What does it take to hold a small protein whose surface offers a greasy patch, a positive charge and an acidic edge, all within one antibody footprint? Oily side chains suit the first, acids the second, and bases or hydrogen-bonding groups the third, but each must reach its own spot at once. The target is the bacterial copper chaperone CopZ, a small protein that carries copper ions inside the cell. The binder is an antibody Fv, a VH paired with a VL. Every structure and every outcome here is computed by a structure prediction model; no assay has measured any of it.

Target, CopZ: MKTSEIKIKGMSCNHCVASIQKALSALEGVKSVDVSLENEMATVEYDEAKTEESIFKNVIDDIGFEAV

Starting design: VH: EVQLVESGPALVKPTQTLTLTCSFSGFSLTNSLVGDSWIRQPPGKALEWLALIESIDGKNYITYSSSLKTRLTISKDTSKSQVVLTMTNMDPVDTATYYCARMERLILGGGIFFSLWGRGTLVTVSS VL: QPVLTQPPSASGTPGQRVTISCSGSSSNIGRRKVSWYQQVPGTAPKLLIYGNNNRASGVPDRFSGSKSATSASLAISGLQSEDEADYYCAAGDSSLPFEVVFGGGTKLTVL

A model of the two together, with the target as the first chain:
Amino acid sequence: MKTSEIKIKGMSCNHCVASIQKALSALEGVKSVDVSLENEMATVEYDEAKTEESIFKNVIDDIGFEAV
Amino acid sequence: EVQLVESGPALVKPTQTLTLTCSFSGFSLTNSLVGDSWIRQPPGKALEWLALIESIDGKNYITYSSSLKTRLTISKDTSKSQVVLTMTNMDPVDTATYYCARMERLILGGGIFFSLWGRGTLVTVSS
Amino acid sequence: QPVLTQPPSASGTPGQRVTISCSGSSSNIGRRKVSWYQQVPGTAPKLLIYGNNNRASGVPDRFSGSKSATSASLAISGLQSEDEADYYCAAGDSSLPFEVVFGGGTKLTVL
């Protein structure tokens, strides 16, 4: 199990937060997701044998935000 | 099998309110990150996106085209598998075929796209 | 002016390769993935390409997409008469979450 903290630009609303949390939580190998609007960040706990941080960043970009 | 069917009036008079219904089959309107959009196309012209409604964990989130937002209302009735668009103060320039479409954005590497379209309904605005 | 610019028309003969361009900006195509739609006259649009270069289910291999910088391109190889249609590009915009913009469309004629 690993934890990644991903800075996110363009996350300005509760729809944004809900979208990111749902999209990342649906990925195989993800155990938990916490999205903070105040900190502009997603915290992801995951099984490193099944997934990796680059996939999370791609998902965030795909749904309309900018992973840093 | 997934299907979308638009319904509503074929003719509307200027200043009237248009109400269009999109009926869904083959998937649940409560599935997260499967959005319901309306898109219109004036005769011989380009496609124009109008609105999105998306359910995430039992809560509906709505976005309207910024140019038309004061005229649009979108709602969802999951018990009837329907999405409803209302557009106020219709004008002849609003004559178009109106489509409902399934908007997806969860496929890895896919971005935002419209995977499924209804056949559309032509709405003519004329006195 | 449309946010995404396409040539209004394109043409080719059967068997040829044609390309249709879609020009945008850093806030849309530069940051967001492109999708392409085919619209045969009198019918609804149909998804061809999503995620810049992924073919939708049932779309022949002769359709392909690409993106470079703020532009995208749809290529059709082995052109066939049934490819005569209107083609639209679309993308999201980083400044307008959840909104989608379309190109002006390209009418493809098969000679």

Residues are numbered sequentially along each chain, not by an antibody scheme. In the starting model, VH L33, I56 and Y61 cover the target's helix around N14, H15, A18, S19 and K22. VH D57 pairs with the charge of K22, and VH E54 hydrogen-bonds to H15. VH R105 reaches S19 and the backbone of I63, while the backbone of VH G109 bonds to D62. On the other side, VL R31, R32 and K33 face the target's stretch from D61 to E66, and VL F98 rests against H15, C16 and F65. This design is the first incumbent.

## Candidate 1: VH S32→D + VH Y61→Q

Problem: S32 lies in CDR-H1 and Y61 in CDR-H2. What happens when the first gains a negative charge and the second swaps its aromatic ring for an amide?

Solution: The candidate comes out far behind in the prediction, and the incumbent stays. Before the edits, S32 sits against the target's K22, and Y61 covers N14, H15 and A18. Afterwards the model finds no pose it trusts. Losing the broad aromatic face of Y61 may be part of the reason, but the two edits arrive together and neither can be blamed alone.

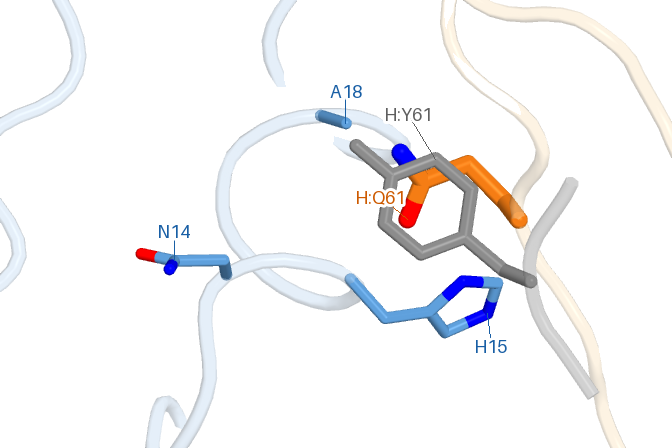
VH Y61→Q beside target residues N14, H15 and A18, with the old side chain in gray, the new one in orange and the target in blue. Throughout, dashed lines are the polar contacts of just the one model drawn; the text counts only contacts that most of the models share.

## Candidate 2: VH L108→K + VL R32→Y

Problem: L108 is in CDR-H3 and R32 in CDR-L1. Can one loop take on a positive charge while the other gives one up for an aromatic ring?

Solution: In the prediction this pair comes out far behind, so neither edit is kept. L108 had only light contact with the target's N58, V59 and D62. R32 did more, hydrogen-bonding to the backbone of G64 and F65 and lying against both. The new model gives no reliable placement. Tyrosine cannot replace arginine's charge or its reach, which may matter here, though the L108 edit clouds the reading.

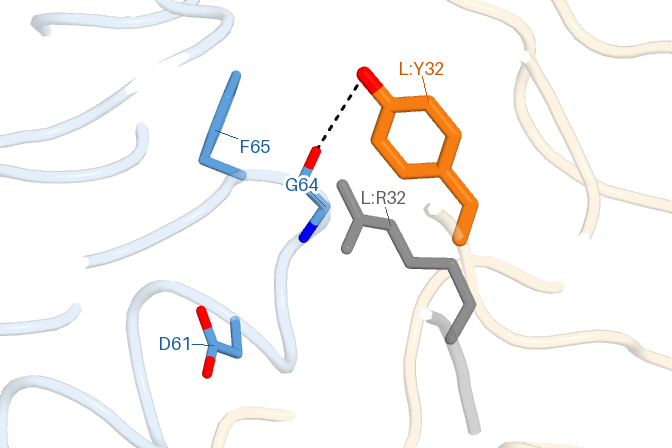
VL R32→Y, with target residues D61, G64 and F65.

## Candidate 3: VH I56→E + VL R32→P

Problem: I56 is an oily residue in CDR-H2. What if it becomes an acid, while VL R32 becomes proline?

Solution: Far behind is where this candidate comes out in the prediction, and the incumbent is unchanged. I56 had been nestled against A18, S19 and K22 of the target, and R32 had held the G64 and F65 backbone. With both replaced, confidence in the pose is gone. A charged group probably suits the A18 surface poorly, even with K22 nearby, but the lost arginine could weigh as much.

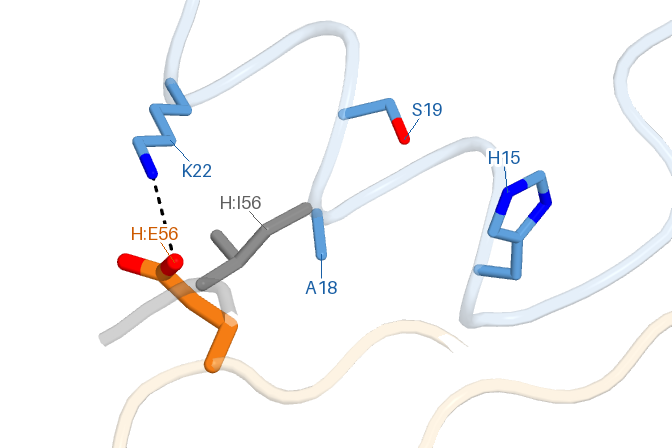
VH I56→E, with target residues H15, A18, S19 and K22.

## Candidate 4: VH I107→K

Problem: I107 sits in CDR-H3, near the target's acidic D62. Does a lysine here find a partner?

Solution: It comes out far behind in the prediction, and I107 remains. The isoleucine made only slight contact with D62, yet with lysine the model cannot settle on a trustworthy complex. Opposite charges would seem to favor the edit, so the contacts do not explain this result.

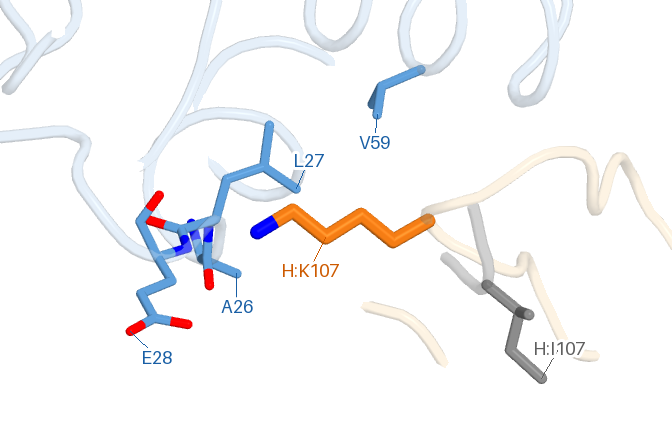
VH I107→K, the variant laid onto the earlier design's pose, with target residues A26, L27, E28 and V59.

## Candidate 5: VH G109→A + VL R31→D

Problem: G109 belongs to CDR-H3, R31 to CDR-L1. What follows from adding a methyl group to the first and reversing the charge of the second?

Solution: The candidate comes out level with the incumbent in the prediction, so the incumbent stays. G109 loses its backbone bond to D62, and R31 its salt bridges to D61 and E66; the new aspartate sits near E66, like charge beside like. VL R32 also drops its bond to the F65 backbone. In return, VH E54 packs against H15, and the backbone of VH G111 bonds to that of D62. These gains may offset the losses.

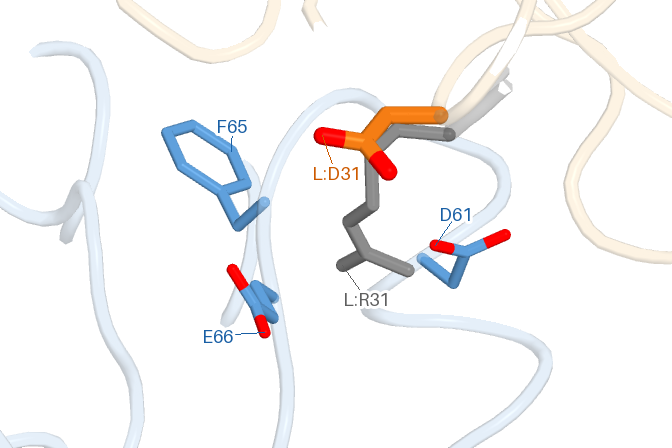
VL R31→D, with target residues D61, F65 and E66.

## Candidate 6: VH I107→G

Problem: If position 107 in CDR-H3 loses its side chain altogether, does the loop still work?

Solution: In the prediction, the glycine version comes out far behind, and I107 is retained. That side chain only grazed D62, but without it no dependable pose emerges. Glycine is more flexible than isoleucine, so a looser loop is one possible reason; the slight contact alone does not account for so large a drop.

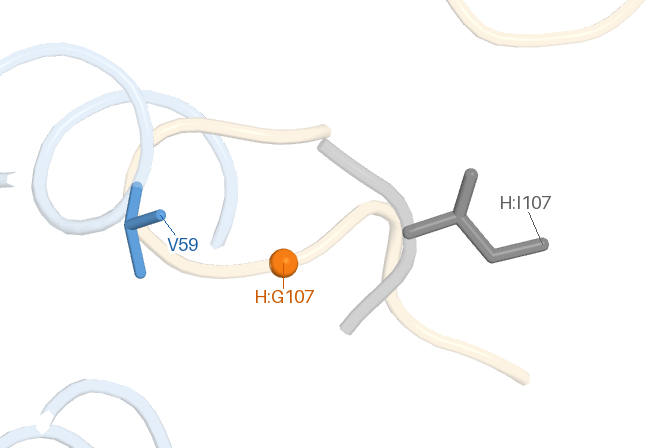
VH I107→G, the variant laid onto the earlier design's pose, with target residue V59.

## Candidate 7: VH E54→L

Problem: E54 is an acid in CDR-H2. Could leucine, similar in size but oily, take its place?

Solution: No: the candidate comes out far behind in the prediction, and E54 is kept. The glutamate hydrogen-bonds to the target's H15, and with leucine the modelled complex loses its certainty. Leucine's side chain cannot form a hydrogen bond, which is the likeliest reason the contacts offer.

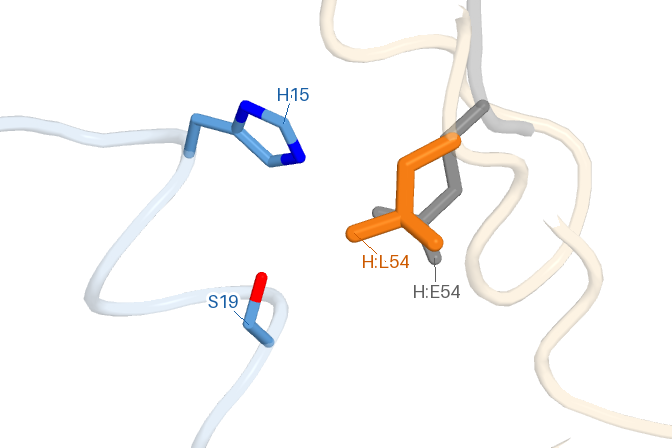
VH E54→L, the variant laid onto the earlier design's pose, with target residues H15 and S19.

## Candidate 8: VH I56→T + VH L108→E

Problem: Threonine is smaller and more polar than isoleucine. Is it enough at position 56 in CDR-H2, when L108 in CDR-H3 also becomes an acid?

Solution: Once more the edits come out far behind in the prediction, and both are dropped. I56 had covered A18, S19 and K22, while L108 lightly touched N58, V59 and D62. Afterwards the binder has no convincing position on the target. Less oily surface at 56 and a negative charge near D62 could each hurt, and this candidate does not separate them.

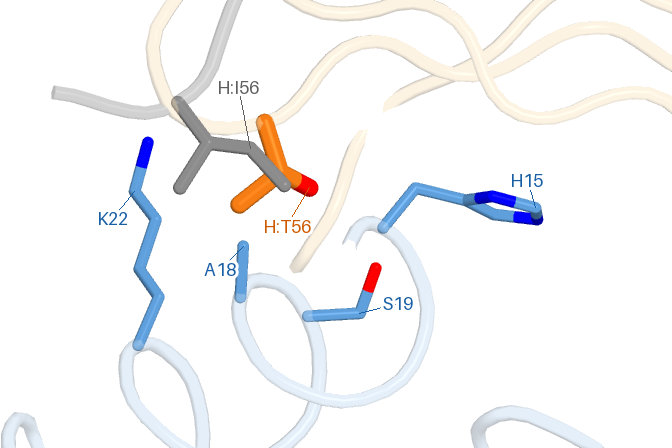
VH I56→T, with target residues H15, A18, S19 and K22.

## Candidate 9: VH G111→L

Problem: CDR-H3 carries a run of glycines. What does a bulky leucine do at G111?

Solution: This one comes out level in the prediction, and G111 stays. Both residues touch D62 only lightly, but the surroundings shift: VH I107 now packs against A26 and VH L108 against L27. Meanwhile VH R105 loses the I63 backbone, VH G109 loses D62, and VL R32 loses the F65 backbone. New oily contacts seem to stand in for lost hydrogen bonds.

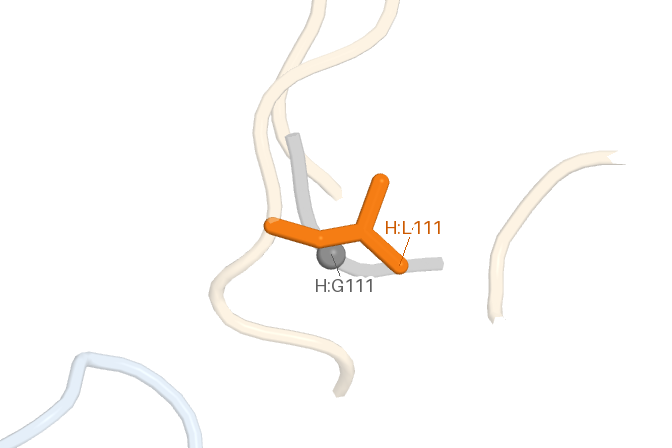
VH G111→L, the old binder laid onto the new pose, with no target residue close enough to be drawn.

## Candidate 10: VH I112→T

Problem: I112 sits late in CDR-H3. Does a smaller, more polar threonine serve better or worse?

Solution: The edit comes out ahead in the prediction, and I112→T is carried forward. The contacts give little hint of why. Position 112 grazes D62 before and after, VH L108 gains packing on V59, and VL R32 loses its bonds to the G64 and F65 backbone. A polar side chain may simply suit the neighborhood of an acid better than an oily one.

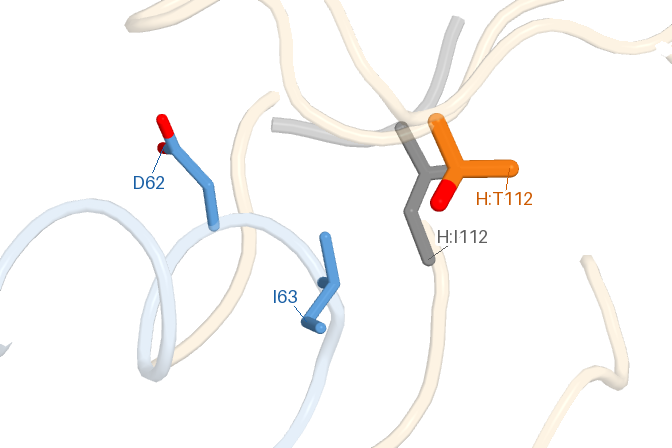
VH I112→T, with target residues D62 and I63.

## Candidate 11: VH T112→M

Problem: With threonine now at 112, would a longer, oily methionine do as well?

Solution: It comes out level with the new incumbent in the prediction, so T112 stays. Methionine gives up the light touch on D62 and makes no lasting contact of its own, while VH E54 gains packing on H15. The position seems tolerant, probably because it touches so little of the target.

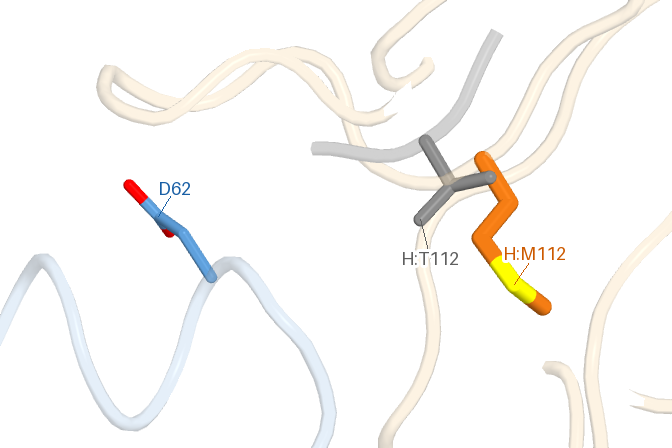
VH T112→M, with target residue D62.

## Candidate 12: VL K33→A

Problem: K33 is a base in CDR-L1, facing the acidic edge. How much depends on its charge?

Solution: Little, it appears: alanine comes out level in the prediction, and K33 is kept. The lysine's salt bridge with D62 disappears, and alanine puts nothing lasting in its place. Other contacts with D62, such as the one from VH CDR-H3, may make this charge pair dispensable.

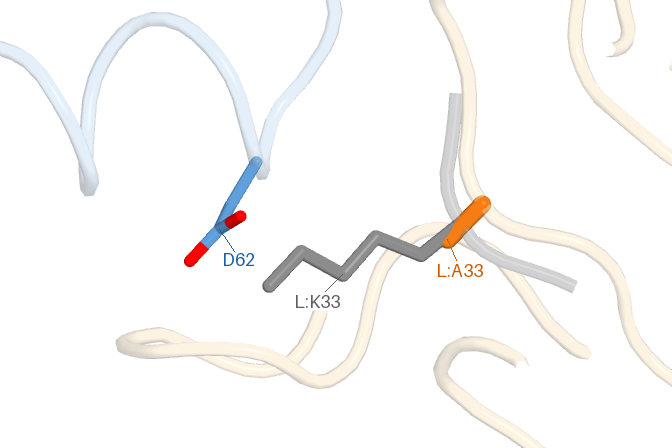
VL K33→A, with target residue D62.

## Candidate 13: VH L106→E

Problem: L106 is an oily residue in CDR-H3. Does an acid fare any differently there?

Solution: Not by much, since the candidate comes out level in the prediction and L106 remains. The leucine has no stable contact in the incumbent's model, and the glutamate only brushes D62, a like charge that offers no obvious reward. VH I56 picks up packing on S19 as VH L108 lets go of V59, a roughly even trade.

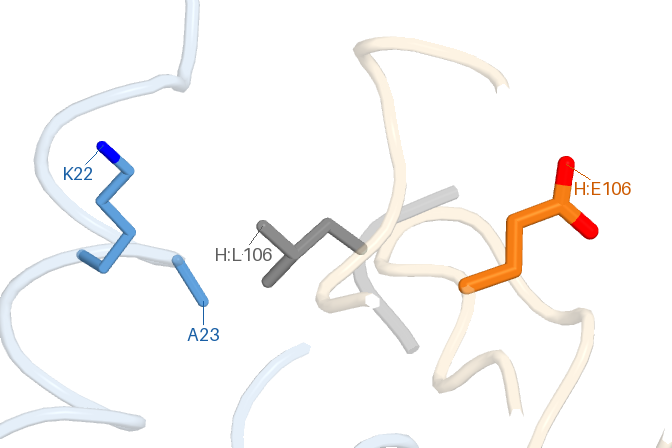
VH L106→E, with target residues K22 and A23.

## Candidate 14: VH I107→G + VH G109→N

Problem: Glycine returns at 107, this time with asparagine at 109 and threonine already at 112. Does the company change the answer?

Solution: It does. The pair comes out ahead in the prediction, and both edits join the incumbent. G107 lightly touches V59, D62 and I63, N109 keeps the backbone bond to D62, and VL F98 gains packing on C13. Asparagine's polar side chain may suit this edge, but the gain belongs to the pair, in a background that already differs from the one where glycine was tried alone.

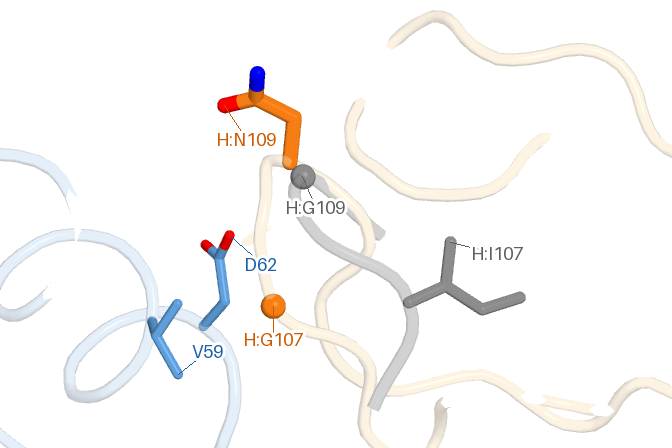
VH I107→G + G109→N, the old binder laid onto the new pose, with target residues V59 and D62.

## Candidate 15: VH L106→P

Problem: Proline is the stiffest of the residues. What does it do at 106, near the start of CDR-H3?

Solution: In the prediction, proline comes out ahead, and L106→P is carried forward. The contacts do not explain it: leucine's faint touches on D62 and I63 vanish, and VL R31 loses its salt bridge with D61. A stiffer loop, held closer to its binding shape, is a possible reason but not one the model demonstrates.

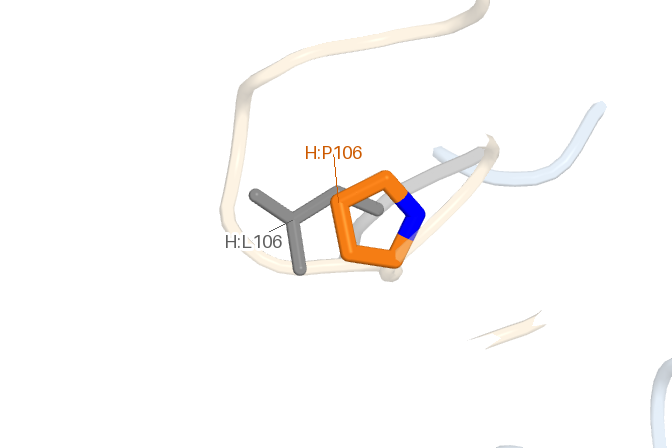
VH L106→P, with no target residue close enough to be drawn.

## Candidate 16: VH L108→P

Problem: Would proline also work two residues further on, at 108?

Solution: Here it comes out far behind in the prediction, and L108 stays. The leucine's backbone had bonded to D62; proline instead packs on L27 and V59. VH R105 gains packing on I63, but N109 loses its bond to N58 and G111 its backbone bond to D62. Proline limits how the backbone can bend and bond, which likely disturbs a loop that works through its backbone.

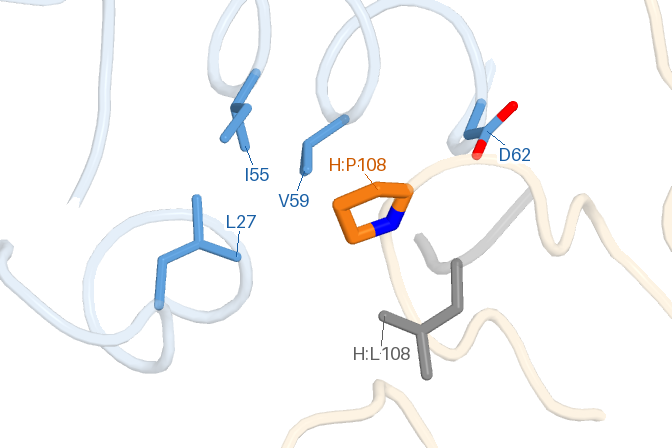
VH L108→P, with target residues L27, I55, V59 and D62.

## Candidate 17: VH D57→S

Problem: D57 is an acid in CDR-H2. Can serine, polar but uncharged, replace it?

Solution: The serine version comes out far behind in the prediction, so D57 is kept. Aspartate forms a salt bridge with the target's K22; with serine, the model can no longer place the binder with assurance. The loss of a negative charge opposite lysine is the plain inference.

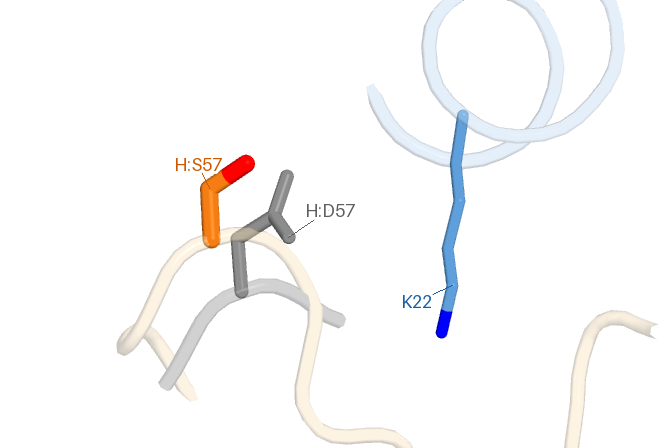
VH D57→S, with target residue K22.

## Candidate 18: VH L33→G

Problem: L33 is an oily residue in CDR-H1. What remains if its side chain is removed?

Solution: Too little, for the candidate comes out far behind in the prediction, and L33 stays. Leucine had packed on S19, K22 and I63; glycine makes no firm contact. VH R105 also loses S19 and the I63 backbone, and VH G110 loses D62. New contacts appear, from VH S32 to K22, VL R31 to D61 and VL F98 to S19, but they evidently do not compensate for the missing oily surface.

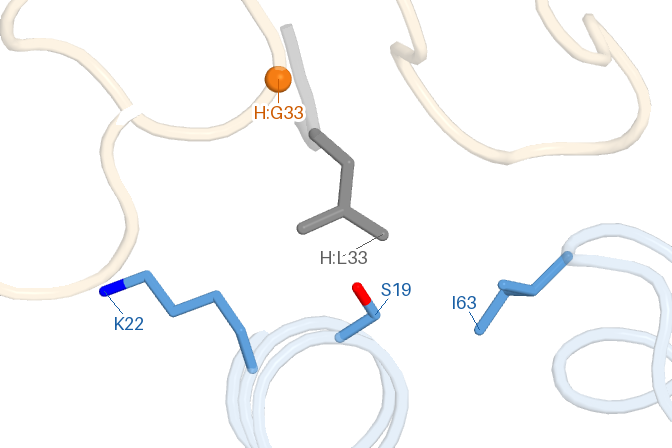
VH L33→G, with target residues S19, K22 and I63.

## What this target wants from a binder

The best design overall is the one left standing: the starting Fv with VH L106→P, I107→G, G109→N and I112→T. It comes out far ahead of the start in the prediction, with a confidently modelled interface.

Final design: VH: EVQLVESGPALVKPTQTLTLTCSFSGFSLTNSLVGDSWIRQPPGKALEWLALIESIDGKNYITYSSSLKTRLTISKDTSKSQVVLTMTNMDPVDTATYYCARMERPGLNGGTFFSLWGRGTLVTVSS VL: QPVLTQPPSASGTPGQRVTISCSGSSSNIGRRKVSWYQQVPGTAPKLLIYGNNNRASGVPDRFSGSKSATSASLAISGLQSEDEADYYCAAGDSSLPFEVVFGGGTKLTVL

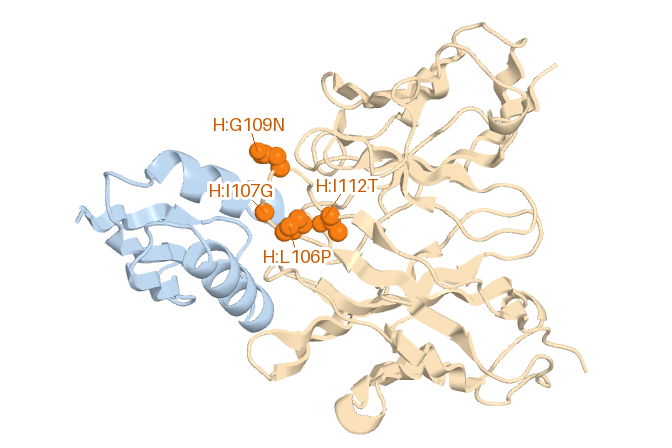
The whole final complex, with the target in pale blue, the binder in pale orange and the side chains that differ from the start shown as orange spheres.

Along the target's helix, the predictions favor an oily side chain at VH 33, against S19, K22 and I63, and acids at VH 54 and 57, facing H15 and K22. Each was tested alone, and each replacement falls far behind. An oily residue at VH 56 and an aromatic one at VH 61 also look valuable, but their replacements always came with a second edit, so that advice is less certain.

At D62, the predictions favor a CDR-H3 that binds through its backbone: in the final model, residues 107 to 111 all do so, and N109 adds a bond to N58. Proline is favored at 106 but not at 108. Lysine at 107 is best avoided, while glycine there does well only alongside N109 and T112. At 112, threonine improves on isoleucine, and methionine matches threonine.

On the VL side, the salt bridge from K33 looks dispensable. R32 is worth keeping, with the caution that it was never changed alone. VH R105 and VL F98 hold central places in the final model, yet neither was varied, so their importance is read from contacts only. The broad lesson is to match oil to the helix surface, acid to K22 and a well-shaped loop to D62, and not to expect a complementary charge to help merely because it is nearby.